Student: The target is an acyl carrier protein from Coriobacteriales. What is the site like where our 67-residue minibinder sits?

Target sequence: MERSEIFAKVAEAIKETMGDDSLEISESSTLKDLGADSFDQLEIMVALEEAFDITLEDAAEDMSSVETVGQTVDIVSSQL

Starting binder: SGRRRRLERKRRRIAALFEKKFGPDAVAPALRHFERPSPATLAELVEAVAAVNPLMGAYIEKMLRNQ

Predicted structure:
């Protein structure tokens, strides 16, 4: 799967979780600046597992230090 | 009221996520922690999650400790 396809699916999961289809999301966007609290970030992680049919437990330590959407895309890509 | 409705919706989101991902035993600890965060409620939630998946218990602890 191409990185741009992964980015698009990650961005859609964030918009759906936040309930805001108008969010402007780039690779440098941070989940905090997009308005995601700690619970929202957990919801996003679970949504990504479902969207990509993966589990993120092997990358759990890396996921806990993520700040940007691009870092999230990198981690998801590593588990595909 | 609008505020109460938003709080109940948040509680339902928390319960649904934790039940789905970690089973029913994680639900009450999660509700307690997100309603009134503290080191004690975090420890309870981490224990409940780790009983199902130790790696996810460690992730939850790290992610929520700094929030």
């Amino acid at each position: 799967m191409e990185r741009s396809e992964i980015f698009a699916k990650v961005a859609e999961a964030i918009k759906e979780t936040m309930g805001d289809d108008s969010l402007e999301i780039s690779e440098s966007s941070t989940l905090k600046d997009l308005g995601a609290d700690s619970f929202d970030q957990l919801e996003i992680m679970v949504a990504l597992e479902e969207a990509f049919d993966i589990t993120l437990e092997d990358a759990a330590e890396d996921m806990s230090s993520v700040e940007t959407v691009g870092q999230t895309v990198d981690i998801v890509s590593s588990q595909l | 009221s609008g505020r109460r409705r938003r709080l109940e919706r948040k509680r339902r989101r928390i319960a649904a996520l934790f039940e789905k991902k970690f089973g029913p035993d994680a639900v009450a600890p999660a509700l307690r922690h997100f309603e009134r965060p503290s080191p004690a409620t975090l420890a309870e939630l981490v224990e409940a999650v780790a009983a199902v998946n130790p790696l996810m218990g460690a992730y939850i602890e790290k992610m929520l400790r700094n929030q």

Tutor: It is mostly helical, with the target's hydrophobic F39, L42, M45 and V46 bordered by acidic residues. All structures and binding effects we discuss are computed predictions, not experimental findings.

Student: The start is our first working design. Binder Q67, at the chain's end, rests against target S38. Does Q to N at position 67 help or hurt?

Tutor: Neither, by prediction. The shorter amide still reaches S38, which may be why. Q67 stays.

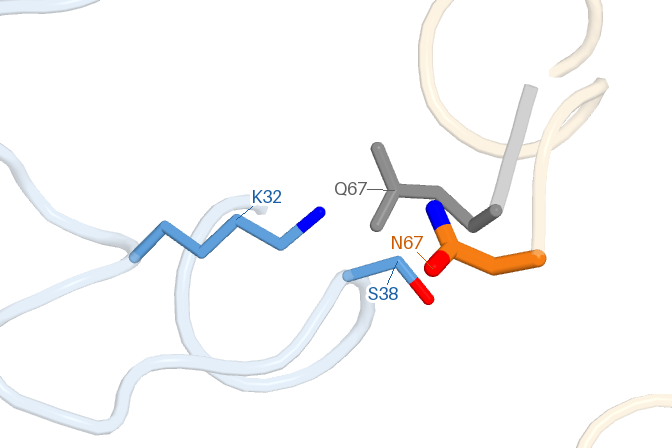
Q to N at position 67, with the old side chain gray, the new one orange, and target K32 and S38 blue. These views use one predicted model apiece and draw its polar contacts as dashes; the text counts only contacts that most of the models share.

Student: Binder R13, in helix 1, touches target F39 and forms salt bridges with D40 and E43. Does R to Y at position 13 outperform the working design?

Tutor: No, it is predicted to underperform. Tyrosine only leans on E43, and neighbouring contacts rearrange. Losing a positive charge between two acids is the likely cost.

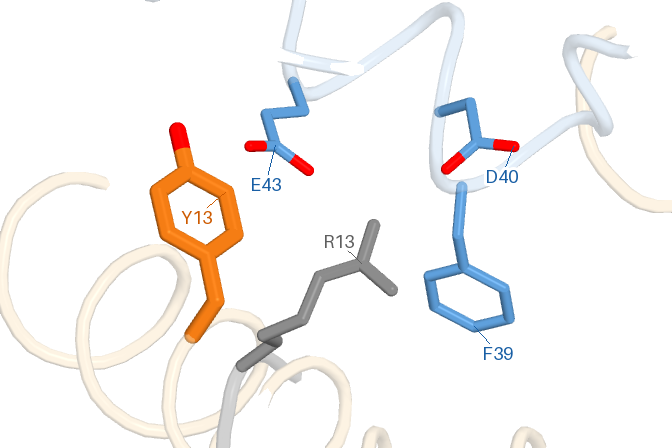
R to Y at position 13, near target F39, D40 and E43.

Student: Further along that helix, binder K20 pairs with target E50. How does K to Y at position 20 rank?

Tutor: The two look equivalent in the model. Tyrosine lies against E50 and hydrogen-bonds to it, perhaps offsetting the lost salt bridge. We keep K20.

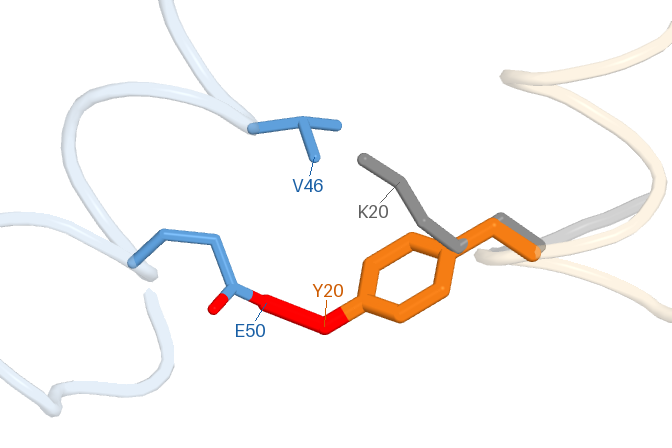
K to Y at position 20, near target V46 and E50.

Student: Binder M63, in helix 4, contacts target S38, Q41 and L42. Is M to Q at position 63 favourable or unfavourable?

Tutor: Favourable, the prediction says, so it enters the working design. Glutamine trades that packing for a hydrogen bond to Q41, suggesting that an amide suits this partly polar spot.

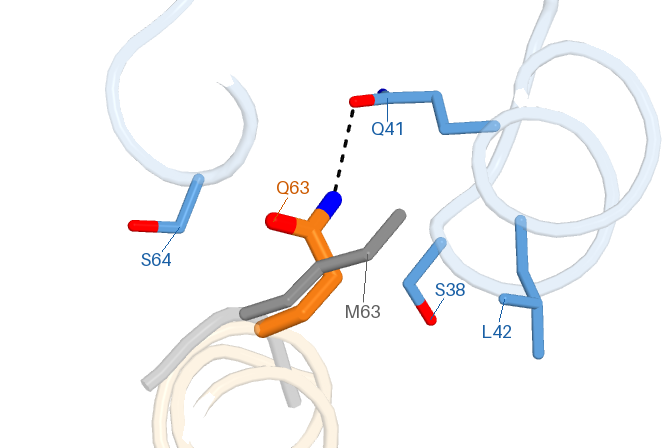
M to Q at position 63, near target S38, Q41, L42 and S64.

Student: Binder Y59, also in helix 4, nestles among target L42, M45, A60, M63 and S64. Does Y to W at position 59 make a better binder?

Tutor: No, a poorer one is predicted. Tryptophan loses target M63 and S64, while binder K62 and Q63 lose their hydrogen bonds. The larger ring may fit awkwardly.

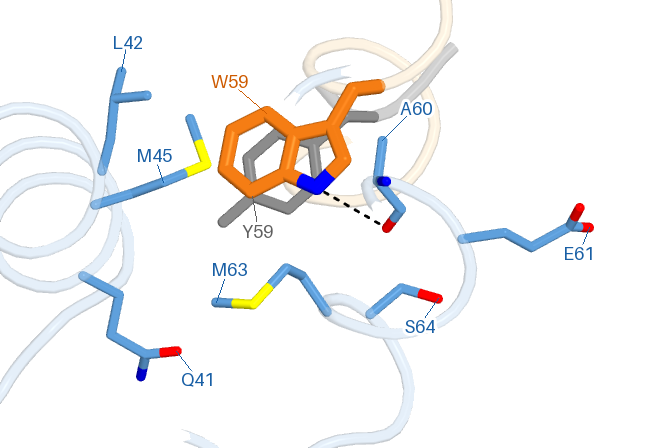
Y to W at position 59, near target L42, M45, A60, M63 and S64.

Student: Binder N53, in a loop, hydrogen-bonds to target E57. Is N to S at position 53 expected to enhance or reduce affinity?

Tutor: It is expected to enhance it greatly, and we carry it forward. Serine keeps the bond, binder Q63 gains a backbone hydrogen bond with target S38, and binder L55 eases off E57. A shorter side chain may let helix 4 settle better, though the contacts hardly explain so large a gain.

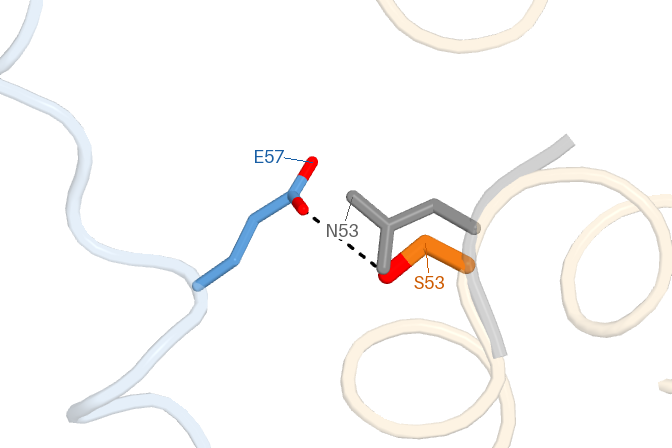
N to S at position 53, beside target E57.

Student: With S53 in place, binder Y59 has the same five partners. Does Y to W at position 59 help or hurt now?

Tutor: It hurts predicted binding badly. Tryptophan retains all five, although binder K62 loses a hydrogen bond to target S65. Reaching the same residues apparently does not guarantee the same fit.

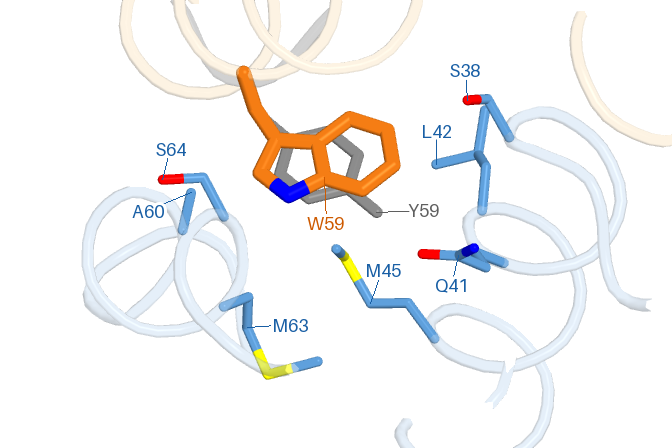
Y to W at position 59, with target S38, Q41, L42, M45, A60, M63 and S64.

Student: Binder K62, in helix 4, touches target S64 besides bonding to S65. Does K to R at position 62 outperform the working design?

Tutor: No, they perform alike in the model, so K62 remains. Arginine shifts the hydrogen bond to S64, plausibly an even trade.

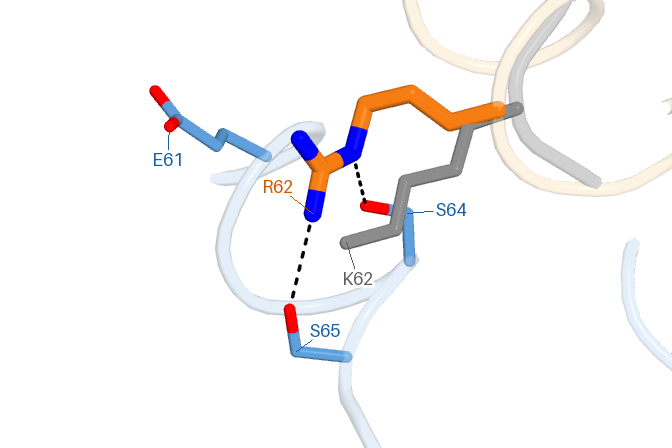
K to R at position 62, near target E61, S64 and S65.

Student: Binder L55, early in helix 4, only grazes target E57, D58 and A60. Which binds more strongly, the working design or L to Y at position 55?

Tutor: The working design, by a wide predicted margin. Tyrosine presses against E57. A bulky ring might crowd this acidic loop, but that contact alone does not explain the drop.

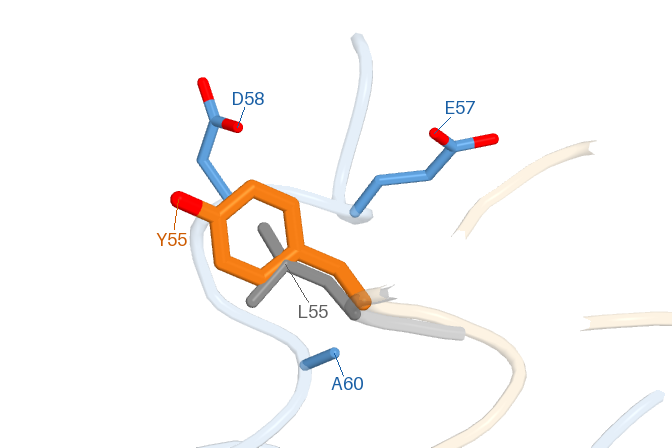
L to Y at position 55, near target E57, D58 and A60.

Student: Next door, binder M56 lies against target M45 and E57. Is M to I at position 56 favourable?

Tutor: It is computed to be unfavourable. Isoleucine touches both residues too, so the cause may be shape: it branches near the backbone and adapts less readily than methionine. Binder K21 also loses a salt bridge to E57.

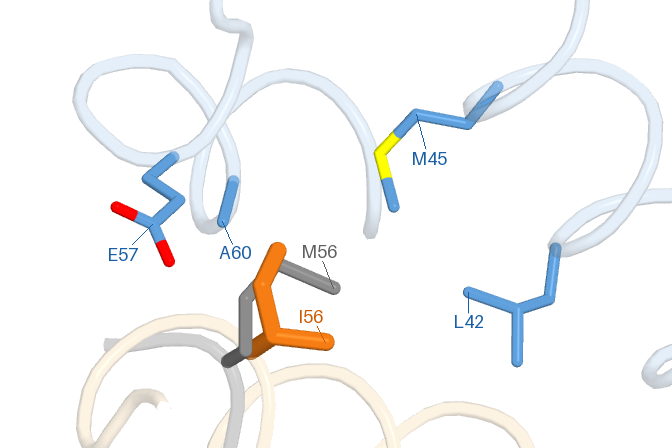
M to I at position 56, near target L42, M45, E57 and A60.

Student: Back in the loop, binder S53 hydrogen-bonds to target E57. Is the mutant with S to H at position 53 a better binder?

Tutor: No, it is modelled as poorer. Histidine touches E57 without the hydrogen bond, consistent with this position preferring a small donor.

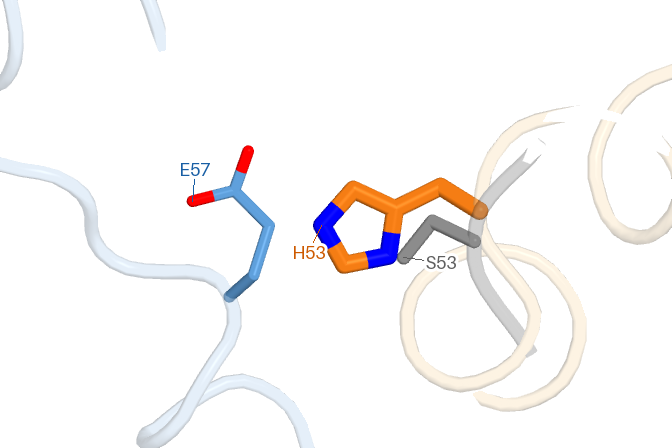
S to H at position 53, beside target E57.

Student: Binder Y59 still occupies the patch around target M45. Should Y to F at position 59 raise or lower affinity?

Tutor: It is expected to lower it sharply. The ring keeps its partners, but binder K21, K62 and Q63 each lose a polar interaction. Only the hydroxyl is removed, so it seems to matter, although no direct hydrogen bond to the target explains why.

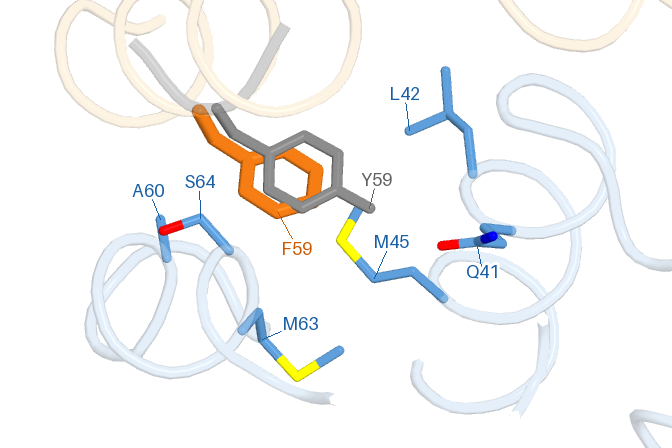
Y to F at position 59, near target L42, M45, A60, M63 and S64.

Student: Binder L64, in helix 4, meets target S38. Does L to F at position 64 help or hurt?

Tutor: It helps in the prediction and joins the working design. Phenylalanine reaches target F39 as well as S38, while binder Q63 adds contacts with target S38, Q41 and S64. Packing between the two aromatic rings probably steadies this end of the helix.

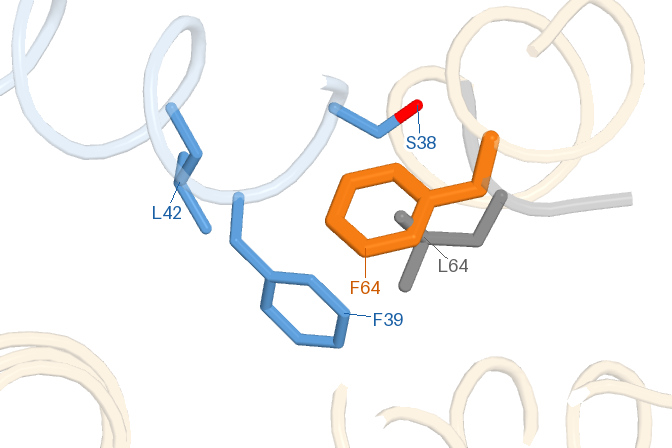
L to F at position 64, near target S38, F39 and L42.

Student: Binder Q67 still rests on target S38. Does Q to L at position 67 outperform the working design?

Tutor: No, their predicted binding is alike, and Q67 stays. Leucine scarcely reaches S38, and binder Q63 loses some of its contacts, which suggests those are dispensable.

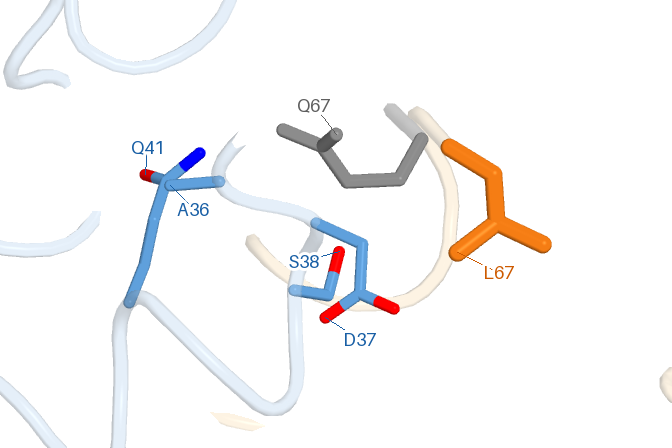
Q to L at position 67, near target A36, D37, S38 and Q41.

Student: Binder K21, in helix 1, touches target V46 and bridges to E49 and E57. How does K to R at position 21 rank?

Tutor: Level with the working design in the model, so K21 remains. Arginine preserves the charge and all three partners, probably what counts. New contacts from binder F22 and F64 to target L42 bring no evident benefit.

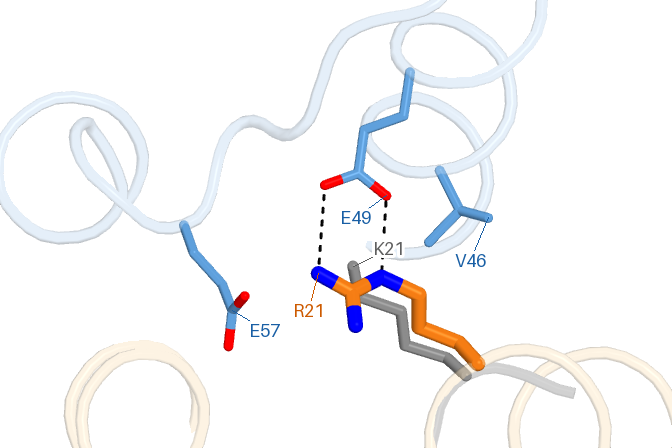
K to R at position 21, near target V46, E49 and E57.

Student: A helical turn away, binder L17 sits against target L42, E43 and V46. Is L to F at position 17 favourable or unfavourable?

Tutor: Unfavourable, by prediction. Phenylalanine keeps those partners and some packing appears elsewhere, but binder R13 loses a hydrogen bond to the backbone of target T17, and binder K20 and K21 each lose a salt bridge. Its bulk may displace helix 1.

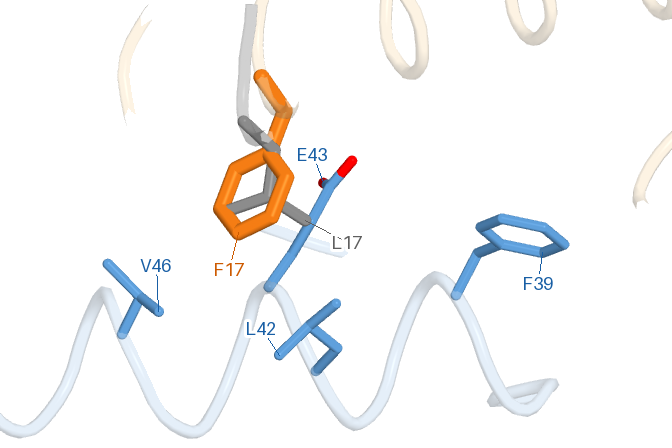
L to F at position 17, near target F39, L42, E43 and V46.

Student: Returning to binder Q67, against target S38, does Q to A at position 67 give a better binder?

Tutor: No, they are predicted to be on par, so nothing changes. Even alanine touches S38, implying that this terminal side chain contributes little.

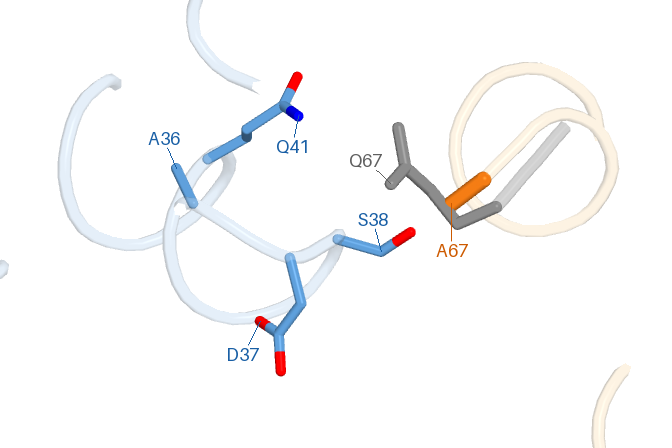
Q to A at position 67, near target A36, D37, S38 and Q41.

Student: Binder K20 still pairs with target E50. Is K to R at position 20 expected to enhance or reduce affinity?

Tutor: Neither is expected, and we keep lysine. Arginine makes the same salt bridge, presumably doing the same job.

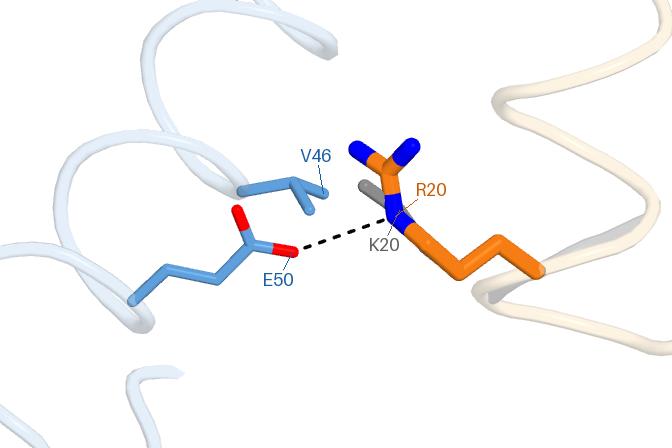
K to R at position 20, near target V46 and E50.

Student: Which design is best overall?

Tutor: The one combining M to Q at position 63, N to S at position 53 and L to F at position 64. Its predicted binding is far better than the start's, and its interface is modelled with confidence.

Final binder: SGRRRRLERKRRRIAALFEKKFGPDAVAPALRHFERPSPATLAELVEAVAAVSPLMGAYIEKQFRNQ

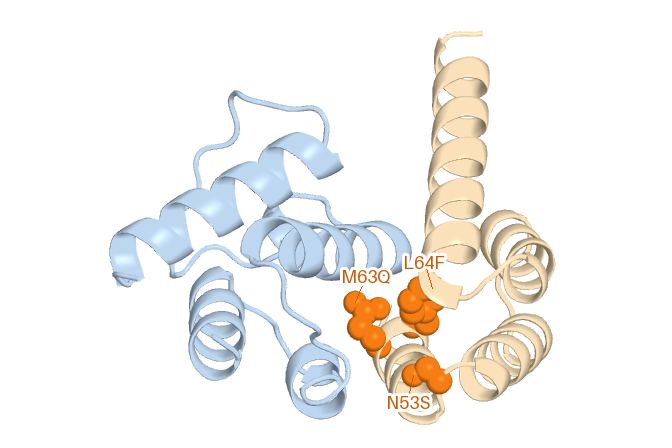
The final complex, with the target pale blue, the binder pale orange and side chains that differ from the start as orange spheres.

Student: So what does this target want from a binder?

Tutor: The predictions favour a closely fitted hydrophobic centre. Binder I14, F18, F34 and an aromatic F64 gather around target F39, while binder L17, M56 and especially Y59 cover the surface around target L42, M45 and V46.

Around that centre, they favour positive side chains at binder positions 10, 13, 20 and 21 facing the target's acids, a small hydrogen-bond donor at 53 and an amide at 63. Arginine serves as well as lysine at 20, 21 and 62, position 20 also accepts tyrosine, and 67 tolerates every replacement tried.

They argue against tyrosine in place of R13, aromatic rings at 17, 53 or 55, isoleucine at 56, and exchanging Y59 even for phenylalanine or tryptophan.